Target, an acyl carrier protein from Bacteroidota: MEKQELIAKINEVLAEEFEVEIEDITPEANIKSTLMLDSLSLVDMVALIESEFGVKIKGTEVSSILTFEALYDFIYERLA

Starting antibody Fv: VH: QVQLVQSGAEVKKPGASVKVSCKASGYTFTDDYFHWVRQAPGQGLEYMGWIELSDGDTNYAQKFQGRVTMTRDTSISTVYMEVRRLRSDDTAVYYCATVVELELVWGQGTLVTVSS VL: DIVMTQSPSSLSASVGDRVTITCRASQNVRHSLHWYQHEPGKAPKLLIYAASNLAGGVTSRFSGSGSGTDFTLTISTLQPEDFATYYCLQVSVSSRTFGGGTKVDIK

The two are predicted to dock like this:
Amino acid sequence: MEKQELIAKINEVLAEEFEVEIEDITPEANIKSTLMLDSLSLVDMVALIESEFGVKIKGTEVSSILTFEALYDFIYERLA
Amino acid sequence: QVQLVQSGAEVKKPGASVKVSCKASGYTFTDDYFHWVRQAPGQGLEYMGWIELSDGDTNYAQKFQGRVTMTRDTSISTVYMEVRRLRSDDTAVYYCATVVELELVWGQGTLVTVSS
Amino acid sequence: DIVMTQSPSSLSASVGDRVTITCRASQNVRHSLHWYQHEPGKAPKLLIYAASNLAGGVTSRFSGSGSGTDFTLTISTLQPEDFATYYCLQVSVSSRTFGGGTKVDIK
């Protein structure tokens, strides 16, 4: 899957699940504030990414994934 | 390692207010959240709300809307939770909490006793 | 706020028993329900996130199921370290609500 195609799919899945406008999901935007997640609900995104893309995000990894660009890169690097 | 240290126990009369502090150490304050939870004697956990450290934004559980105020002082790595118009059923241990690497880190608790 | 009804409030069981704990939400919370284990004097430990996902480092004796309004935590073969109080937590809306808790005691 091409990276731009993956990014479009990620944004679609996130916008639908968290009921936000897809236009608000930009590479530099902060994930938690954009998706209205707090630290107790961040696991919802983790579960969604695993379910949709088969990519597991460990607790030790989540702290470095602050922006959507970081999320895109993380997922892309782990797809075969 | 992250530690959360809370202020000491308090005894209050009905109608008074209480303000509990929670100081974090071993933790870099960034765009993260601190949660407050209480446990009344013989009862389960009750979620009260959160404060976001970066901008001070808050979200309170509906039961506590209008009676609870959460604030922070990032210069001393401290969050505060105040409950006003205390009632006897506000007697509980109050805990602050944060999440590190998807795991909950919990303060030692602050007993607030409301009695006439 | 969403009301979470957790049952039973307590149970007595022996090592090796299969234990089932339920939570019912007053509204549809999709999959946004998490299970915590709480031992007195310790922070609650995440067991299951998003209804059915086993948290890192958690033994596979724990499993979760359900969606929408009805959710179940199962301990397949109870061990001595599993005697604790268990809570569900919903996080799908602006408020967060714990269930009332289930204390699992040794028989």

The site centres on the target's D38 and the helical stretch after it, where S39, S41 and D44 lie among the nonpolar L40, V43, V46 and A47. E17 and E19 flank it on one side, G59 to S63 on another. Numbering is sequential along each chain, with no antibody scheme applied. Antibody residues carry VH or VL, and unprefixed residues belong to the target.

Every structure and every change in binding described here is a computational prediction, unconfirmed by measurement.

## Mutant 1: VH L102K/VL R30D

VH L102, in CDR-H3, rests against V43, V46, G59 and V62. VL R30, in CDR-L1, forms a salt bridge with E19 and a hydrogen bond to the E17 backbone. Computed binding goes down sharply, and the starting Fv remains the working design.

The mutant has no reliable modelled pose. An aspartate facing two glutamates is a likely liability, and lysine brings charge to a nonpolar patch, but the two effects cannot be separated.

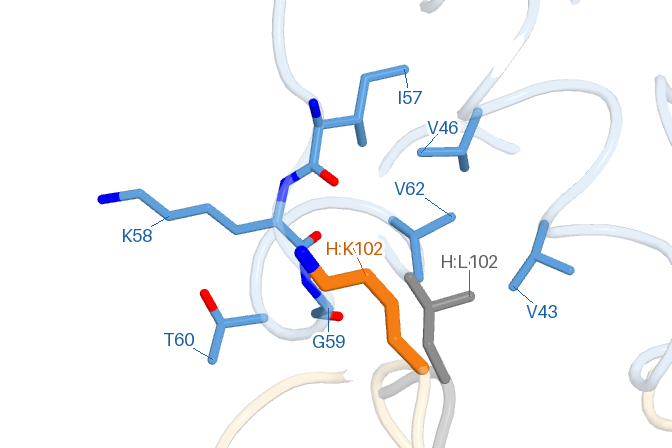
VH L102K laid onto the earlier pose near V43, V46, G59 and V62, with the old side chain gray, the new one orange and target residues blue. Dashes in these pictures mark polar contacts in a single prediction; some don't hold up in repeat predictions, and the text doesn't count them.

## Mutant 2: VH D31T/VL Y49W

VH D31, in CDR-H1, only grazes K32, while the framework residue VL Y49 lies against V43. With both replaced, computed binding goes down, and neither edit is kept.

The placement of the complex is uncertain. Tryptophan may be too bulky beside the helix, or the loss of a negative charge near K32 may matter.

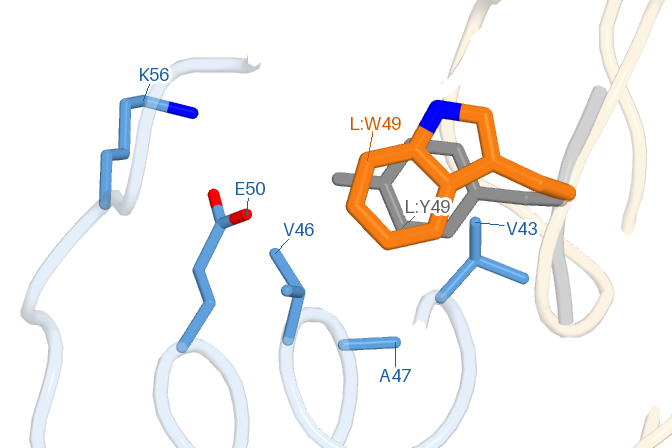
VL Y49W with V43, V46, A47 and E50.

## Mutant 3: VL L89I/R96I

Both positions are in CDR-L3, where VL L89 brushes L40 and VL R96 makes a salt bridge with D38. The pair sends computed binding far down and is discarded.

No trustworthy pose emerges. Isoleucine at VL 96 cannot hydrogen-bond to D38 and might leave its carboxylate without a partner, though the new branching at VL 89 could also contribute.

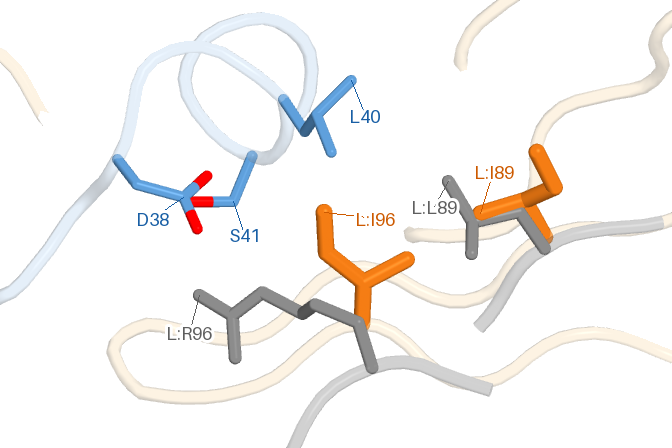
VL L89I/R96I laid onto the earlier pose beside D38, L40 and S41.

## Mutant 4: VL S32I/R96D

VL S32, in CDR-L1, hydrogen-bonds to D44, and VL R96 pairs with D38. Computed binding goes down, so the working design is unchanged.

Again the pose is unresolved. Each edit plausibly mismatches a target aspartate, one by removing a hydroxyl and the other by presenting a like charge.

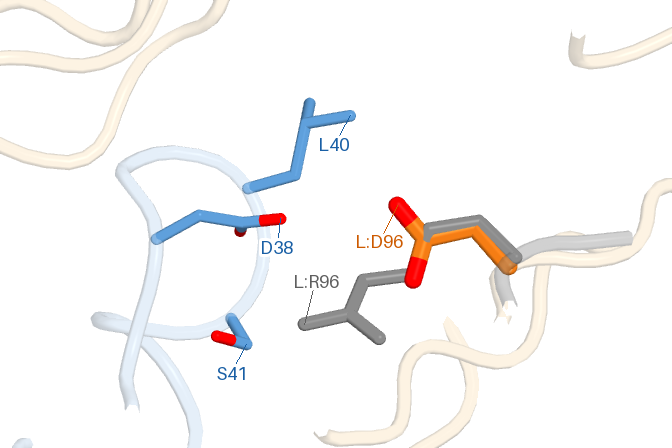
VL R96D laid onto the earlier pose beside D38, L40 and S41.

## Mutant 5: VL R96H

Here the arginine that pairs with D38 is replaced on its own. Computed binding goes up markedly, and this mutant becomes the working design.

VL H96 hydrogen-bonds to D38 and also touches L40, while VH Y33 gains contact with S39. A compact ring may fit here better than the long arginine while still offering the hydrogen-bond donor that isoleucine and aspartate lack. A salt bridge is apparently not required.

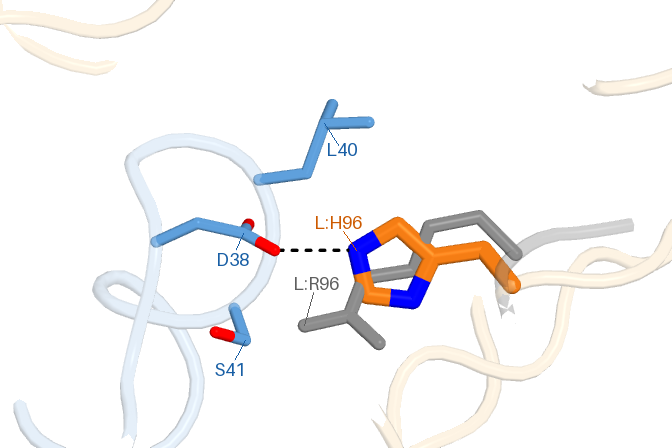
VL R96H with D38, L40 and S41.

## Mutant 6: VH Y33L/E101N

VH Y33, in CDR-H1, covers D38 and S39 and hydrogen-bonds to the L37 backbone. VH E101, in CDR-H3, lies against G59 and T60. Computed binding holds about level, and the edits are not adopted.

VH L33 retains only D38, while VH N101 keeps the glutamate's contacts. Hydrogen bonds from VH H35 to S39 and from VH W50 to D38 disappear, but VH L102 gains L42 and VH L104 settles against L40. The added nonpolar contact may offset the polar losses.

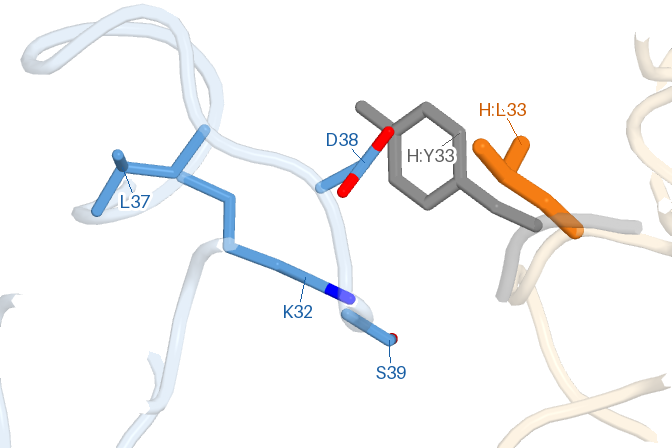
VH Y33L with K32, L37, D38 and S39.

## Mutant 7: VH L104M

In the working design, VH L104 of CDR-H3 makes only marginal contact with L40. Methionine leaves computed binding essentially unchanged, so leucine stays.

VH M104 does lie more firmly against L40. The cost of ordering a flexible side chain may cancel that benefit.

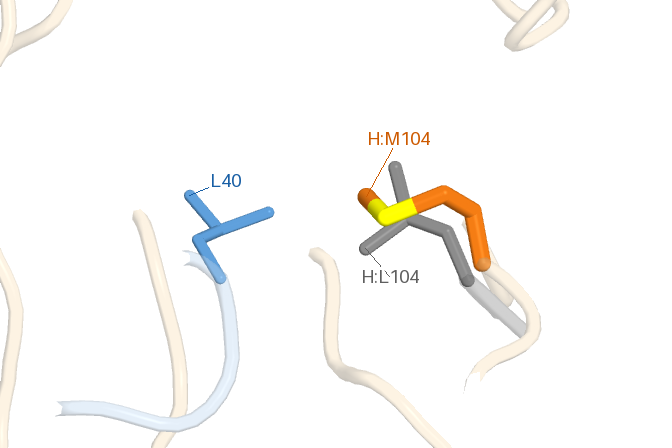
VH L104M beside L40.

## Mutant 8: VH Y33N

This edit removes the ring that lies over D38 and S39, along with its hydrogen bond to the L37 backbone. Computed binding goes up, and VH Y33N joins VL R96H in the working design.

VH N33 still contacts D38 and S39, and now hydrogen-bonds to the S39 backbone. VL A50 comes against D44, while VL H96 loses L40. A short amide seems to suit this polar spot, allowing a close hydrogen bond that leucine's side chain cannot make.

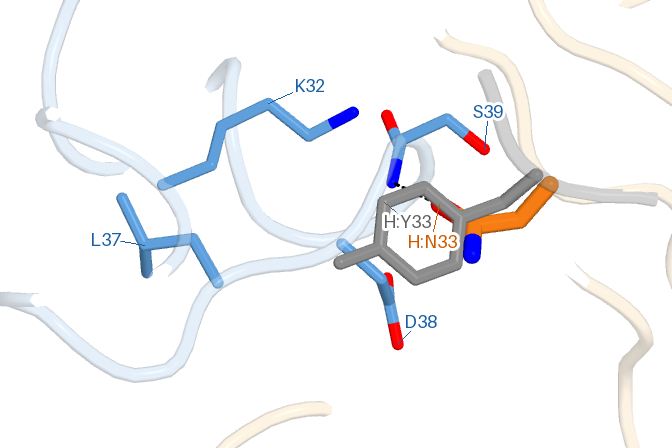
VH Y33N with K32, L37, D38 and S39.

## Mutant 9: VL S94L

VL S94, in CDR-L3, has no persistent contact with the target. There is no appreciable change in computed binding, and serine is retained.

The leucine reaches L37 and D38. Contact at this rim, partly against a charged residue, probably buries too little nonpolar surface to help.

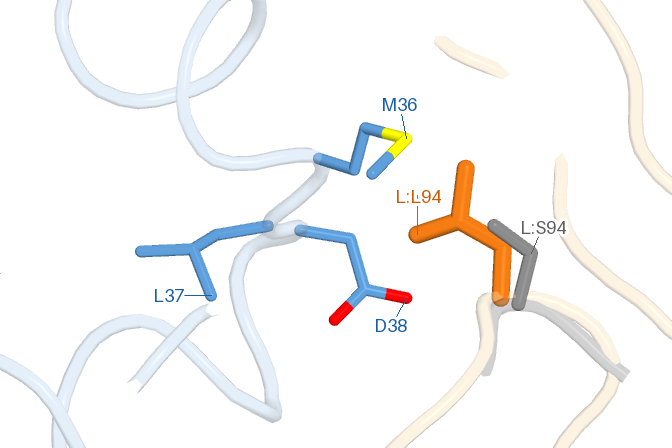
VL S94L with M36, L37 and D38.

## Mutant 10: VH L104I/VL L33F

VH L104 just reaches L40, and VL L33, in CDR-L1, makes no lasting target contact. Together the edits take computed binding up, and both enter the working design.

VH I104 sits against L40, while VL F33 only skims D44. The backbones of VL H31 and VL A50 gain hydrogen bonds to E17 and D44 respectively, and VH H35 gains contact with D38. The bond from VL S32 to D44 is lost. Isoleucine may fit L40 better, or phenylalanine may reposition the VL loops. Neither edit can take sole credit, especially since methionine also reached L40 without a predicted gain.

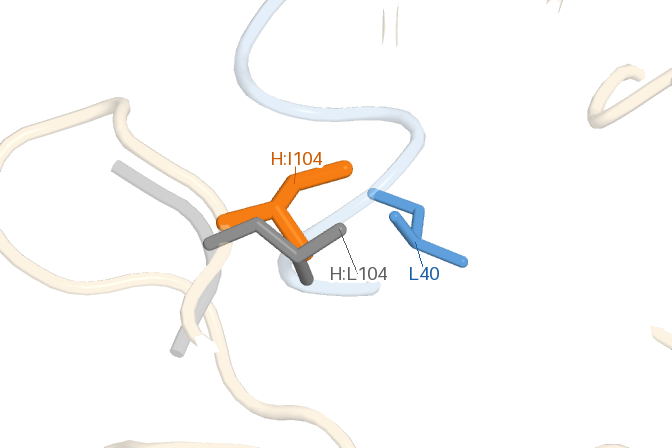
VH L104I beside L40.

## Mutant 11: VL A50L/V91S

VL A50, in CDR-L2, sits against D44 and hydrogen-bonds to it through the backbone. VL V91, in CDR-L3, contacts S41. A steep drop in computed binding follows, and both edits are set aside.

VL L50 touches D44 and A47 but lacks the backbone bond, and VL S91 hydrogen-bonds to D44 instead of lying on S41. Farther off, VH N33 loses a hydrogen bond to K32, and VL H31 loses its packing against E17. Leucine may wedge the helix away, or the valine's packing may be missed.

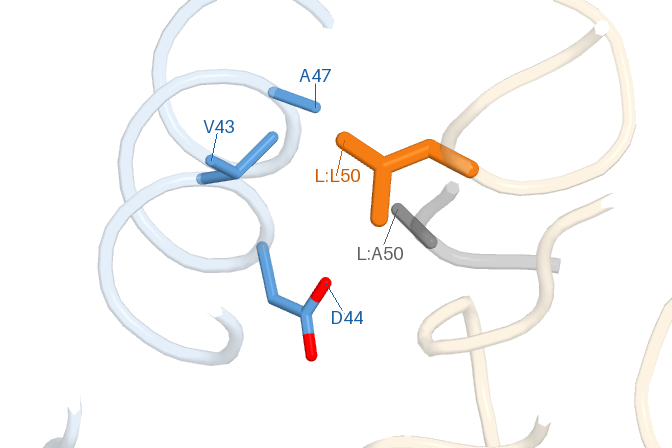
VL A50L with V43, D44 and A47.

## Mutant 12: VH V99P

VH V99, in CDR-H3, lies against S39 and L40. With proline in its place, computed binding goes down, and the working design keeps valine.

VH P99 touches the same residues, and the VH N33 backbone even gains a hydrogen bond to S39, so the contacts do not explain the result. Proline may constrain the loop unfavorably.

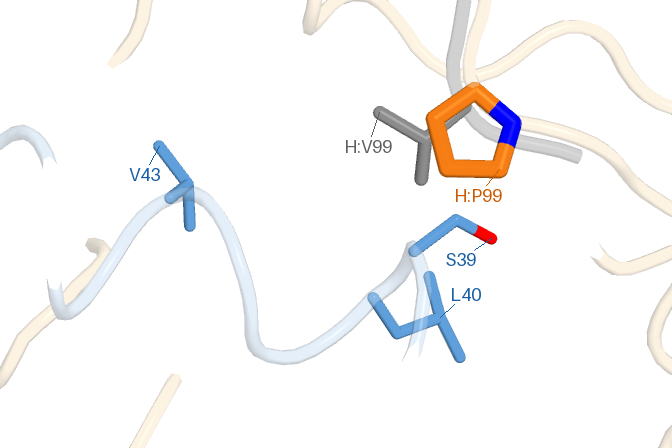
VH V99P with S39, L40 and V43.

## Mutant 13: VH E101K

This edit reverses the charge of the residue lying against G59 and T60. Computed binding scarcely moves, and glutamate stays.

VH K101 keeps G59 but loses T60. Taken with the earlier asparagine, this suggests that charge matters little at this position.

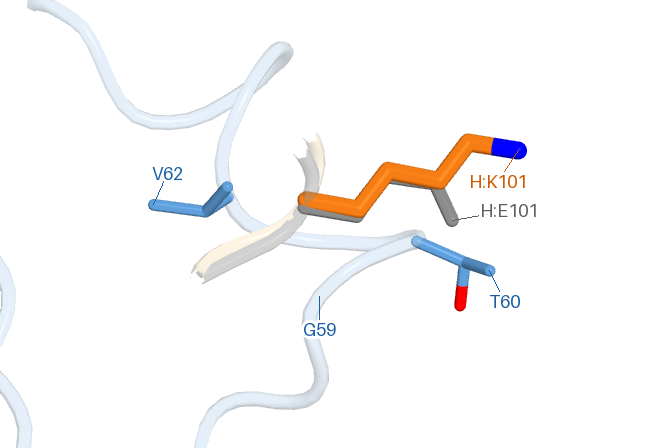
VH E101K with G59, T60 and V62.

## Mutant 14: VH F29R

VH F29, in CDR-H1, touches S63. The mutant matches the working design in computed binding and does not replace it.

VH R29 makes no sustained target contact, which suggests that the contact with S63 contributes little.

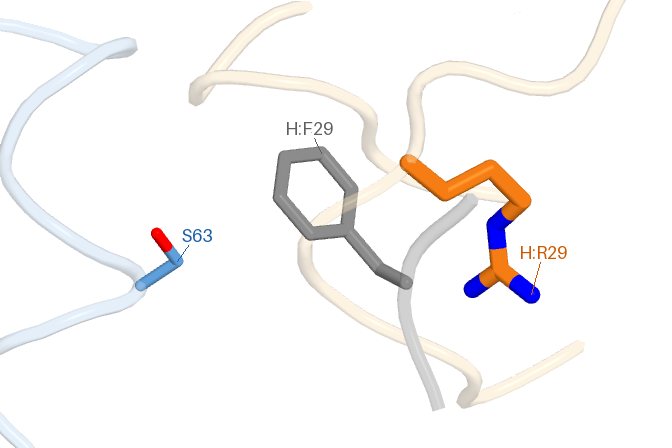
VH F29R near S63.

## Mutant 15: VH D31Y/L102R

VH D31 lightly touches K32 and L66, while VH L102 covers V43, V46, G59 and V62. Computed binding stays much the same, and neither edit is carried forward.

VH Y31 has no stable target contact. VH R102 gives up V43 but keeps the rest, adding a salt bridge with E50 and a hydrogen bond to the I57 backbone. Contact with L40 passes from VH V99 to VL V91. Arginine's polar bonds may make up for lost packing. Since a positive charge can be accommodated here, VL R30D becomes the likelier cause of the first mutant's decline, although lysine need not behave like arginine.

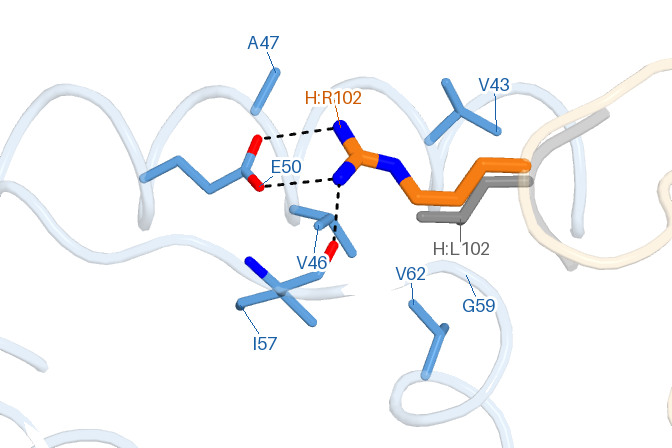
VH L102R with V43, V46, E50, I57, G59 and V62.

## Mutant 16: VH H35R

VH H35, in CDR-H1, contacts D38 and L40 and hydrogen-bonds to S39. Computed binding goes down heavily, and histidine is kept.

VH R35 forms a salt bridge with D38 but abandons S39 and L40. VH N33 loses its contact with D38 and its hydrogen bonds to K32 and the S39 backbone. New bonds from VH D32 to S39 and VL S32 to D44 evidently fail to compensate. As at VL 96, arginine appears too long for the close fit around D38.

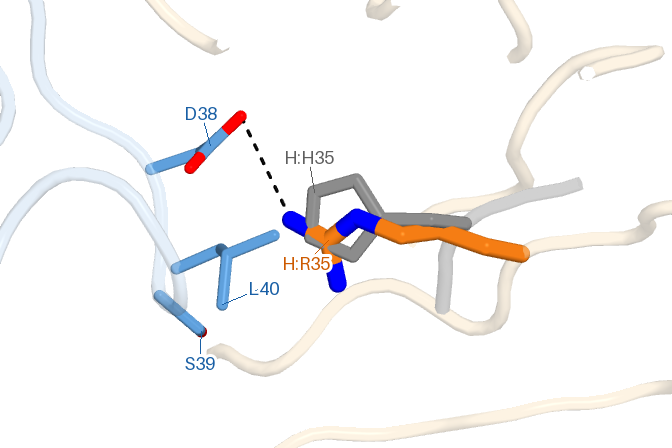
VH H35R with D38, S39 and L40.

## The resulting design

The best design is mutant 10, which carries VH Y33N/L104I and VL L33F/R96H. Its computed binding is far above that of the starting Fv, and its interface is modelled with confidence.

Final sequence: VH: QVQLVQSGAEVKKPGASVKVSCKASGYTFTDDNFHWVRQAPGQGLEYMGWIELSDGDTNYAQKFQGRVTMTRDTSISTVYMEVRRLRSDDTAVYYCATVVELEIVWGQGTLVTVSS VL: DIVMTQSPSSLSASVGDRVTITCRASQNVRHSFHWYQHEPGKAPKLLIYAASNLAGGVTSRFSGSGSGTDFTLTISTLQPEDFATYYCLQVSVSSHTFGGGTKVDIK

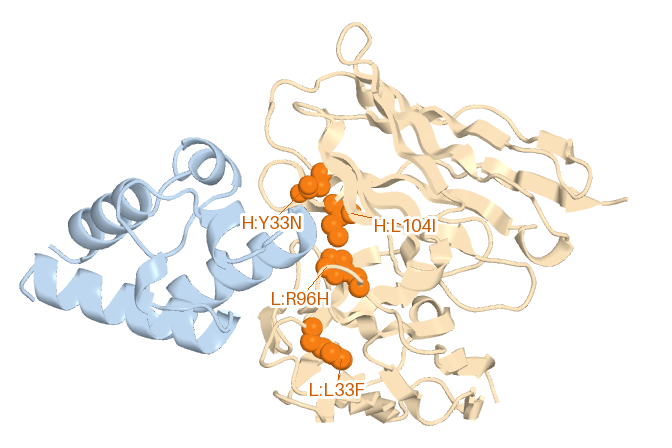
The final complex, with the target pale blue, the binder pale orange and the side chains that differ from the start as orange spheres.

## What this target wants

Around D38 and S39, the predictions favor compact hydrogen-bonding side chains: asparagine at VH 33 and histidine at VH 35 and VL 96, with VH W50 also bonding to D38. Next door, they favor aliphatic cover, with VH V99 and VH I104 on L40 and VH L102 over V43, V46 and V62, although arginine at VH 102 appears tolerable.

On the VL side, the favored arrangement keeps VL R30 and VL H31 at E17 and E19, the small VL A50 against D44, VL V91 on S41 and VL Y49 on V43 and A47, with VL F33 behind the contact surface. The evidence for these positions comes from paired edits or modelled contacts alone. VH 29, VH 101 and VL 94 seem to offer little leverage.

The predictions argue against arginine crowded beside D38, proline at VH 99 and, less certainly, acidic residues facing the target's carboxylates or extra bulk at VL 49 and VL 50. On this surface, a new salt bridge or contact is not expected to strengthen binding if it disrupts the neighbouring hydrogen bonds.